Nanobody variants against a Streptosporangiales regulatory protein

Target regulatory protein: MRNIPVDLSALSFTVAGEPEPKIVDRATGEIKKDAEGRDLYTIPLLPKPNDDRRNPVIVVTFPAETFPTIPEGVQVRPVGLSAFFWQMNGRSGLGFRAEAIVPAAVKAA

Starting nanobody: QVQLVESGGGLVQAGGSLRLSCAASGFTFSTNPMGWYRQAPGKQRELVAAIFGDGKTIYGDSVKGRFTISRGNAKNTVYLQMNSLSVEDTAVYYCARIPNAWYDNLLSGGNNYWGQGTQVTVSS

Backbone model:
Amino acid sequence: MRNIPVDLSALSFTVAGEPEPKIVDRATGEIKKDAEGRDLYTIPLLPKPNDDRRNPVIVVTFPAETFPTIPEGVQVRPVGLSAFFWQMNGRSGLGFRAEAIVPAAVKAA
Amino acid sequence: QVQLVESGGGLVQAGGSLRLSCAASGFTFSTNPMGWYRQAPGKQRELVAAIFGDGKTIYGDSVKGRFTISRGNAKNTVYLQMNSLSVEDTAVYYCARIPNAWYDNLLSGGNNYWGQGTQVTVSS
Repeated sequence: MRNIPVDLSALSFTVAGEPEPKIVDRATGEIKKDAEGRDLYTIPLLPKPNDDRRNPVIVVTFPAETFPTIPEGVQVRPVGLSAFFWQMNGRSGLGFRAEAIVPAAVKAA
Repeated sequence: QVQLVESGGGLVQAGGSLRLSCAASGFTFSTNPMGWYRQAPGKQRELVAAIFGDGKTIYGDSVKGRFTISRGNAKNTVYLQMNSLSVEDTAVYYCARIPNAWYDNLLSGGNNYWGQGTQVTVSS
């Protein structure tokens, strides 16, 4: 079980921090790539919001060929959002991926 | 080498329909976001529609409900069905590969790969 599709058609998110490259090697600065060879970035998103429960920021991984410039505080919507479970070194958690991060005003058809 | 070749443009009367096609090569088509942009004389290029690798779509406000983007992954082709056309839809339409579909870069088309464009002219 790799990815679980997430339906967020009723939600948008506030960008809670600047995008960061997903680093696989701190010494070299090497950026993690997806299976298609695209560089991966992360962005912290705060769900907009009926319910403020225990700092519900999610960190979403998405691909880009150039460094994304997404201002903190703007409203966005992830496209193709999915969740996955990860486990490493006795730790586990829930990760999120999307194909794109678009302005919240741009609606899916 | 990314290549994008538009076809299907032309002259059409208001209220009519037109279907654009864009044949793509030189990259992995099925996973890459694709789109259509347009530029009318004296105006900035604007996003018309985009389609993502998972099949999700987005549309510019002025075309929503009238235009439909689709993709044929077996043919490496993206399509734009344009219905209920008006004079305001007159523009050069550009096919694009969109490697940077984040925030307002999607809307502006920064660092996209572009076709040569196809003219759509809507007469009243």

The site combined a hydrophobic patch around target Ile70, Val74 and Val76 with acidic target residues Glu36, Glu65 and Glu99. The binder's CDR3 covered the patch and reached target Glu65, while CDR2 lay against target Val79 and CDR1 near target Glu36. All structures and binding outcomes here came from computation, not experiment. Numbering is sequential along each chain, and residues are the binder's unless assigned to the target.

The first mutant, p.Tyr103Ile, replaced a CDR3 tyrosine that rested against target Ile70, Pro71, Val74, Val76 and Pro103 and shared a backbone hydrogen bond with target Ile101. Its predicted binding was judged far worse than that of the start. It could not be placed reliably on the target, suggesting that hydrophobicity alone did not substitute for the ring.

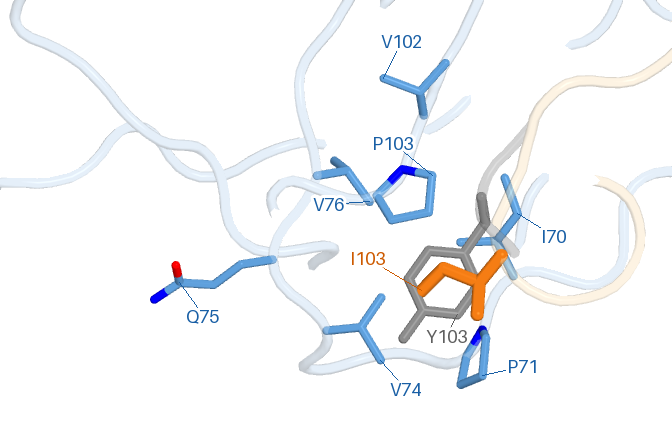
Close-up of p.Tyr103Ile, old side chain gray and new orange, with target residues including Ile70, Val74 and Val76 in blue. In every panel, a dashed line is a polar contact in that particular model; a bond that most other predictions lack is treated as absent in the text.

The substitution p.Tyr103Asn put a small amide in place of the same ring. This mutant was expected to bind more weakly than the start. Its placement was uncertain, and a short polar side chain probably covered the hydrophobic patch poorly.

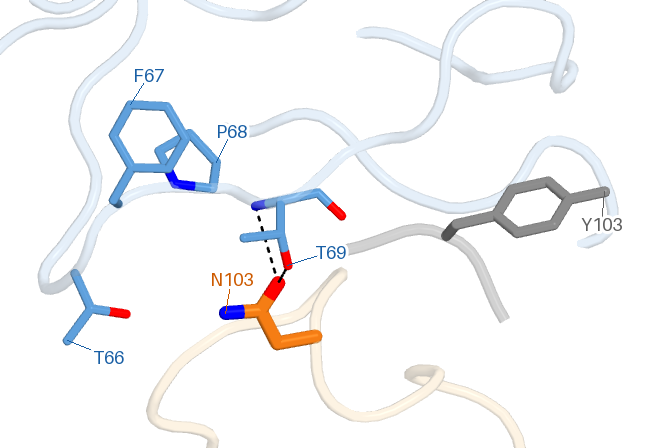
The p.Tyr103Asn site near target Thr66 to Thr69, with the old binder laid onto the new pose.

In CDR3, p.Leu106Phe enlarged a leucine that touched target Val102. Predicted affinity went down. No dependable model of the complex emerged, though the rigid ring may have fitted less easily than leucine.

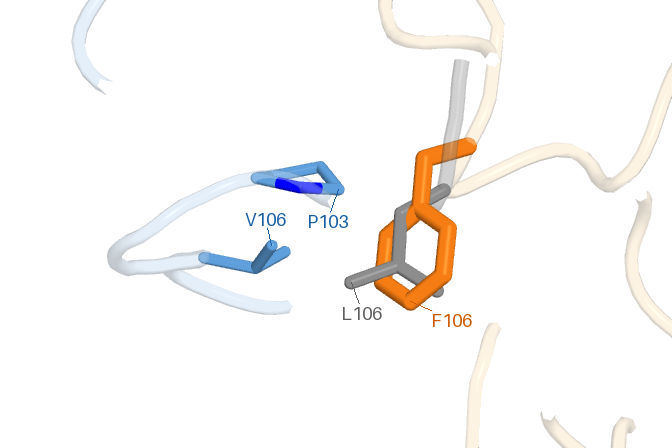
The p.Leu106Phe site near target Pro103 and Val106, with the old binder laid onto the new pose.

Next came p.Arg97Ser/p.Asn100Tyr/p.Asp104Asn, all in CDR3. Arg97 had formed a salt bridge with target Glu65, Asn100 had hydrogen-bonded to target Glu65 and Thr66, and Asp104 had grazed target Pro103. The mutant was predicted to be a far looser partner. Its contacts were unresolved; disruption of the polar bonds was a plausible cause, but no single substitution could be blamed.

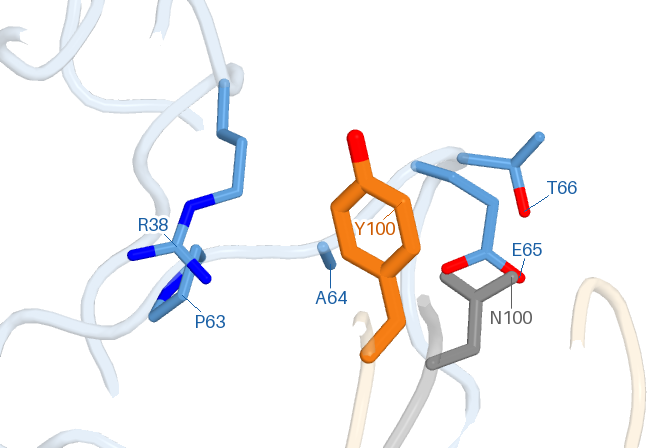
The p.Asn100Tyr site with target Arg38, Glu65 and Thr66.

The mutant p.Gly53Arg/p.Pro99Arg/p.Asp104Arg added three arginines. Gly53 in CDR2 had lacked a steady contact, while in CDR3 Pro99 had leaned on target Glu65 and Asp104 had skimmed target Pro103. The computed verdict was improved binding, making this the best design so far. Arg53 formed a salt bridge with target Glu36 and touched target Glu99, though it approached the like-charged target Arg38. Arg99 added a salt bridge with target Glu65, Arg104 stayed peripheral, and Ala101 met target Ala100. Positive charge probably suited these acidic surroundings, although the individual contributions were not separated.

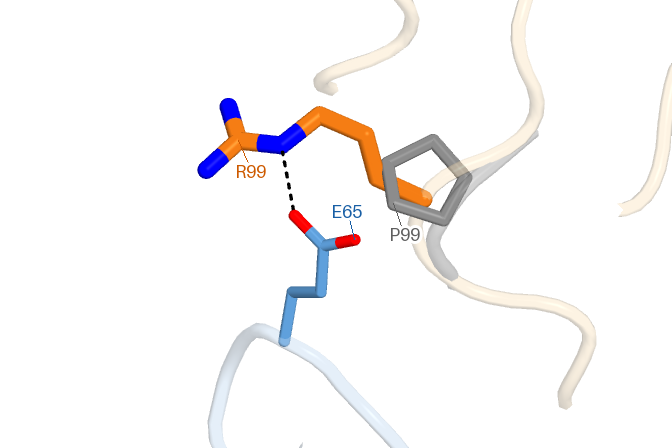
The p.Pro99Arg site with target Glu65.

On that background came p.Asn32Tyr/p.Trp102Tyr/p.Tyr103Ile. Asn32 in CDR1 had only brushed target Glu65, whereas Trp102 had lain against target Phe62, Pro68, Thr69 and Ile70, beside Tyr103 on the patch. Predicted binding was judged far worse than for the best design so far. No reliable complex resulted, perhaps because two neighbouring aromatic side chains shrank at once.

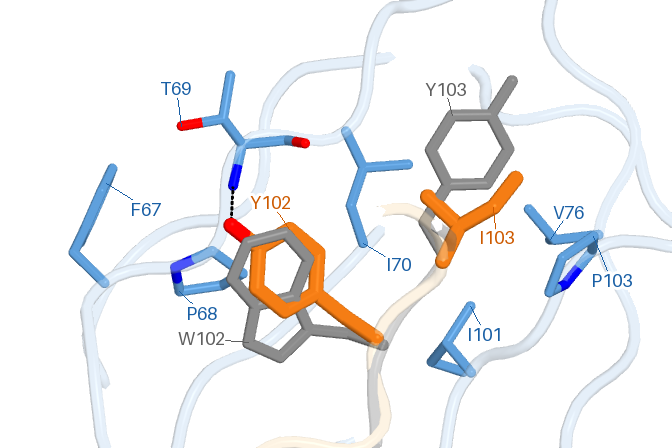
The p.Trp102Tyr/p.Tyr103Ile sites with target Phe67 to Ile70, Val76 and Pro103.

The substitution p.Tyr103Phe removed only the hydroxyl from the ring on the hydrophobic patch. The mutant was expected to bind more weakly. Phe103 kept the same packing partners and the backbone bond to target Ile101, so the contacts did not explain the loss. The ring seemed sufficient to hold the arrangement, with the hydroxyl adding something further.

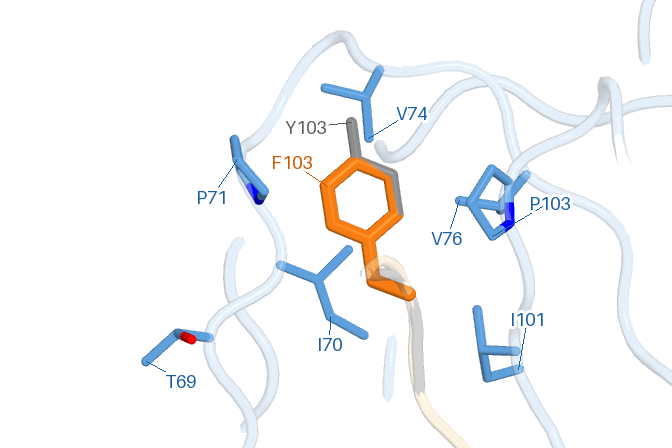
The p.Tyr103Phe site with target Ile70, Pro71, Val74 and Val76.

With p.Arg99Lys, lysine replaced the arginine bridged to target Glu65. Modelled affinity went down. Lys99 still touched that glutamate but lost the salt bridge, suggesting that arginine's reach and broad guanidinium group mattered beyond charge alone.

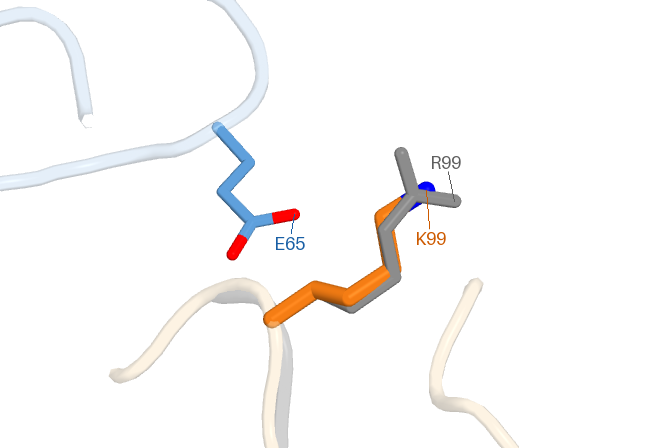
The p.Arg99Lys site with target Glu65.

The mutant p.Tyr103Thr set a small, branched alcohol where the ring had met target Ile70, Val74 and Val76. It was predicted to be a much looser partner. Its position on the target was unsettled, and a hydroxyl without the ring apparently offered little.

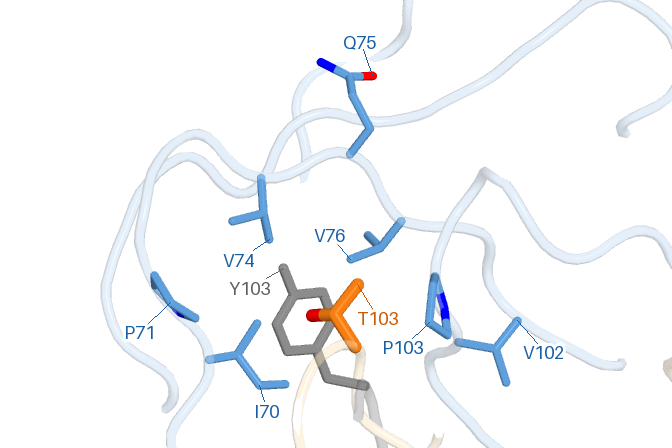
The p.Tyr103Thr site with target Ile70, Val74, Val76 and Pro103.

In CDR2, p.Lys56Thr shortened a residue lying against target Val79 and Gly80. The computed verdict was greatly improved binding, and the substitution was carried forward. Thr56 retained only the contact with target Val79. Elsewhere, Thr31 traded packing for a hydrogen bond with target Glu36, Asn32 bonded to the same glutamate, and Pro33 met target Glu99. Arg53 lost both its salt bridge and its proximity to target Arg38. A compact, uncharged side chain may have suited the nonpolar valine and let the neighbouring loops settle differently.

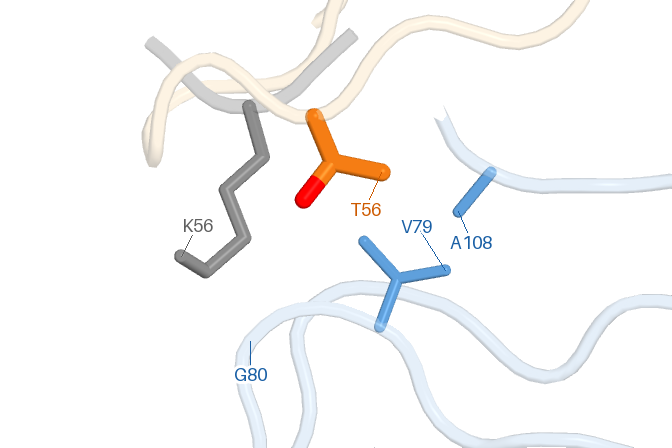
The p.Lys56Thr site with target Val79, Gly80 and Ala108.

The pair p.Asp54Arg/p.Tyr103Leu reversed a negative CDR2 charge near target Glu99 and replaced the ring on the hydrophobic patch. Predicted binding was judged far worse than for the best design so far. There was no trustworthy placement. Loss of the ring was the likelier cause, given the other substitutions at 103, and any effect of the charge reversal remained unknown.

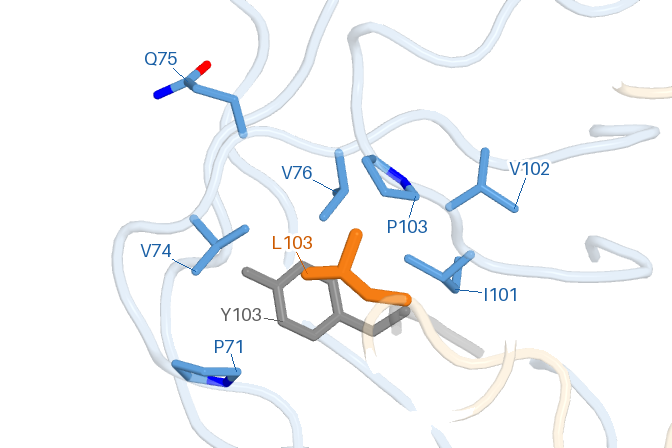
The p.Tyr103Leu site with target Pro71, Val74, Val76 and Ile101.

The substitution p.Asn100Ser shortened a residue that touched target Glu65 and hydrogen-bonded to the target backbone at Glu65 and Thr66, as well as to that threonine's side chain. The mutant was expected to bind far more weakly. Its contacts could not be established, but serine was probably too short to maintain this network.

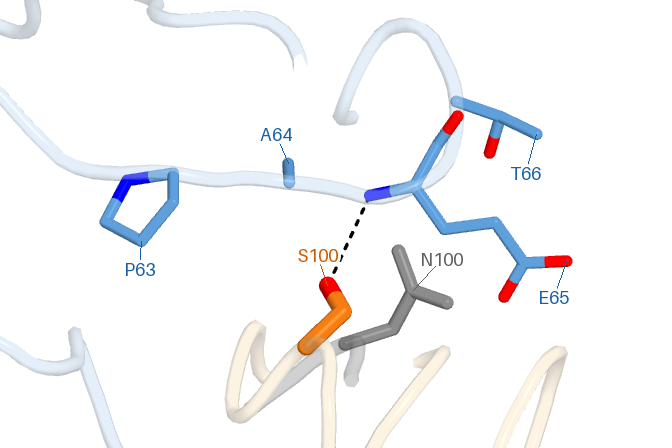
The p.Asn100Ser site with target Pro63 to Thr66.

In p.Thr28His/p.Thr56Met, the first threonine, in CDR1, had scarcely reached target Glu36, and the second had rested on target Val79. Predicted affinity fell sharply. The binding arrangement was uncertain. A long side chain at 56 may have been unfavourable, as lysine seemed to be, but His28 could also have contributed.

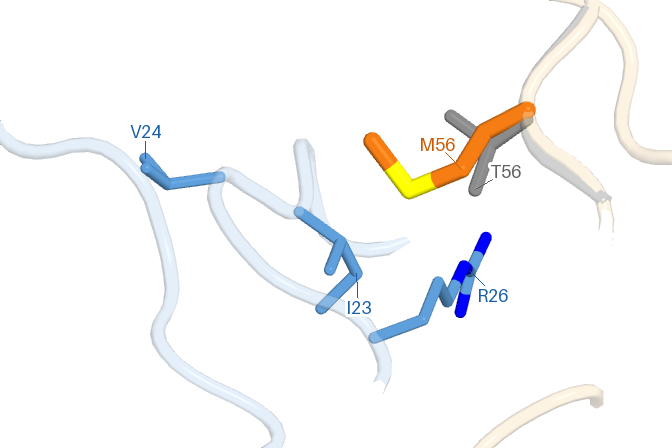
The p.Thr56Met site near target Ile23, Val24 and Arg26, with the old binder laid onto the new pose.

The mutant p.Asn32Tyr/p.Tyr103Ile altered Asn32, by now hydrogen-bonded to target Glu36, together with the tyrosine on the patch. It was predicted to be a far looser partner. It lacked a credible placement even with Trp102 retained, and the earlier result for Ile103 alone suggested that this substitution could account for the loss.

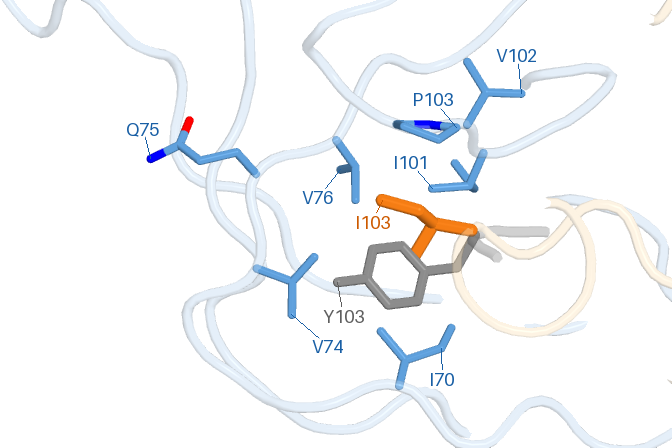
The p.Tyr103Ile site with target Ile70, Val74, Val76 and Ile101.

The pair p.Pro33Ala/p.Asn100Asp changed a CDR1 proline touching target Glu99 and the asparagine bonded to target Glu65 and Thr66. The computed verdict was improved binding, and both substitutions were kept. Ala33 made only marginal contact with target Glu99, while Asp100 preserved the hydrogen bonds and added packing against target Thr66. Arg53 came against target Glu99, and Asn111 gained a hydrogen bond to target Glu65. Aspartate has nearly the shape of asparagine and accepts backbone hydrogen bonds well, which may have outweighed the nearby negative charge. Removing the proline could equally have helped.

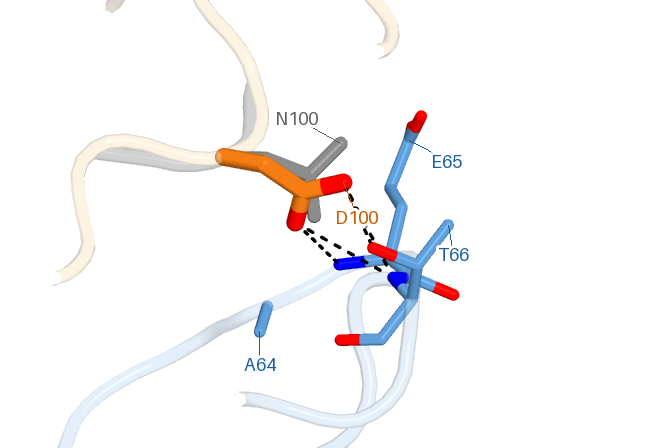
The p.Asn100Asp site with target Ala64, Glu65 and Thr66.

With p.Asn32Tyr/p.Asp100Asn, a residue now at the fringe of target Glu36 was enlarged, and the aspartate bonded to target Glu65 and Thr66 reverted to asparagine. Predicted binding was judged worse than for the best design so far. Tyr32 lay against target Glu36 and Arg38, and Asn100 kept the hydrogen bonds but lost packing with target Thr66. Target Glu36 lost its hydrogen bond with Thr31 and switched its salt bridge from Arg99 to Arg53, which also replaced Arg99 near target Arg38. Either this rearrangement or the missing carboxylate might have been responsible.

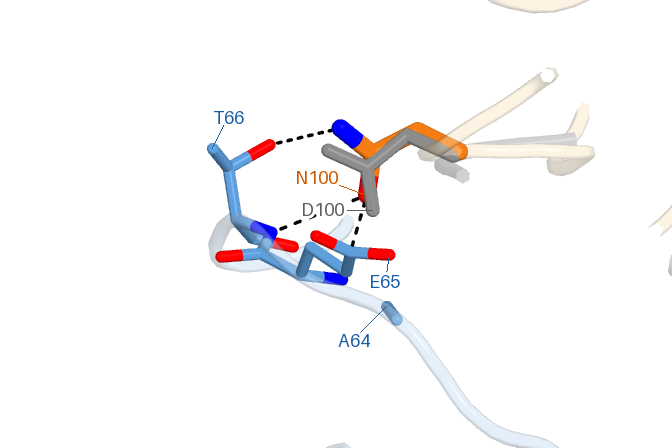
The p.Asp100Asn site with target Ala64, Glu65 and Thr66.

In p.Tyr59Asp/p.Arg99Lys/p.Ala101Tyr, Tyr59 of CDR2 had only skimmed target Val106. Arg99 had bridged target Glu36 and Glu65 and touched target Arg38, and Ala101 had shared a backbone hydrogen bond with target Ile101. The mutant was expected to bind far more weakly. No convincing complex was obtained. Lys99 had already been unfavourable alone, and bulk at 101 or charge at 59 may have added to the cost.

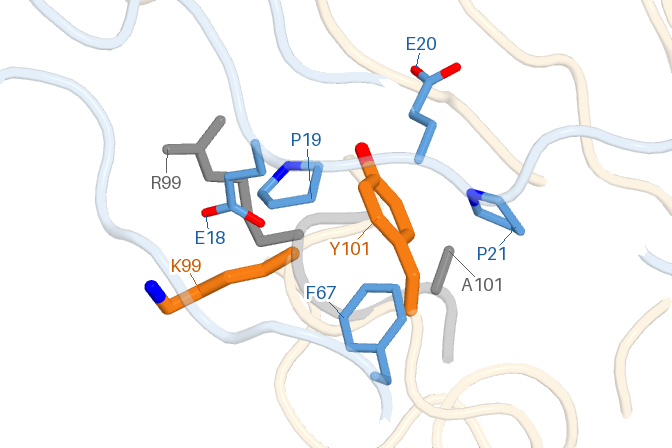
The p.Arg99Lys/p.Ala101Tyr sites near target Glu18 to Pro21 and Phe67, with the old binder laid onto the new pose.

The mutant p.Tyr59Asn/p.Asp100Glu/p.Asn111Ser changed the tyrosine near target Val106 and two CDR3 residues that engaged target Glu65 and Thr66. Predicted affinity dropped steeply. The new contacts were indeterminate. A longer acid at 100 and a shorter side chain at 111 may have misaligned the hydrogen bonds, although no substitution was isolated.

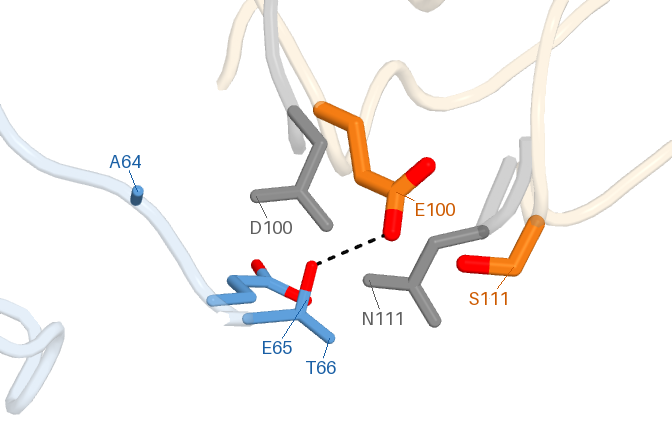
The p.Asp100Glu/p.Asn111Ser sites with target Ala64, Glu65 and Thr66.

The best design overall carried p.Pro33Ala/p.Gly53Arg/p.Lys56Thr/p.Pro99Arg/p.Asn100Asp/p.Asp104Arg. Its interface was modelled with confidence, and it was predicted to bind far better than the start.

Final nanobody: QVQLVESGGGLVQAGGSLRLSCAASGFTFSTNAMGWYRQAPGKQRELVAAIFRDGTTIYGDSVKGRFTISRGNAKNTVYLQMNSLSVEDTAVYYCARIRDAWYRNLLSGGNNYWGQGTQVTVSS

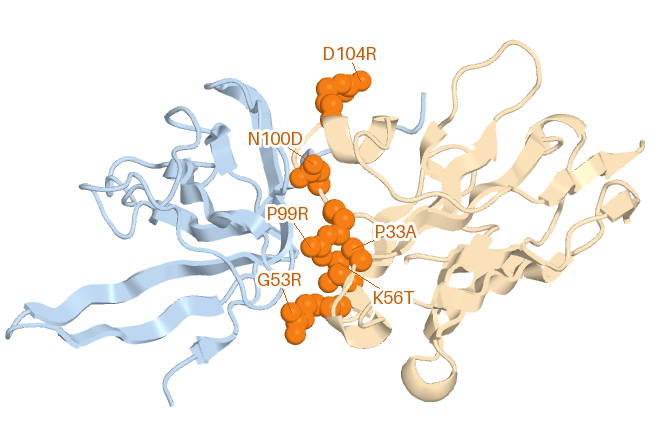
The final complex, target pale blue and binder pale orange, with side chains that differ from the start as orange spheres.

The predictions favoured a binder that laid Trp102 and Tyr103 across the target's hydrophobic patch and paired its CDR3 backbone with target Ile101. Tyrosine was preferred to every alternative tried at 103, including phenylalanine, whereas Trp102 was never varied alone. Leucine was preferred to phenylalanine at 106, and threonine to lysine at 56, against target Val79.

On the acidic side of the site, the predictions favoured arginine over lysine at 99, and an aspartate or asparagine at 100, sized to bond with the target loop at Glu65 and Thr66. Ala33, Arg53, Asp100 and Arg104 were supported only in combination with other substitutions. The clearest changes to avoid were losing the aromatic ring at 103 and shortening residue 100. Larger residues at 100, methionine at 56 and tyrosine at 32 also accompanied weaker predicted binding, though always alongside other changes.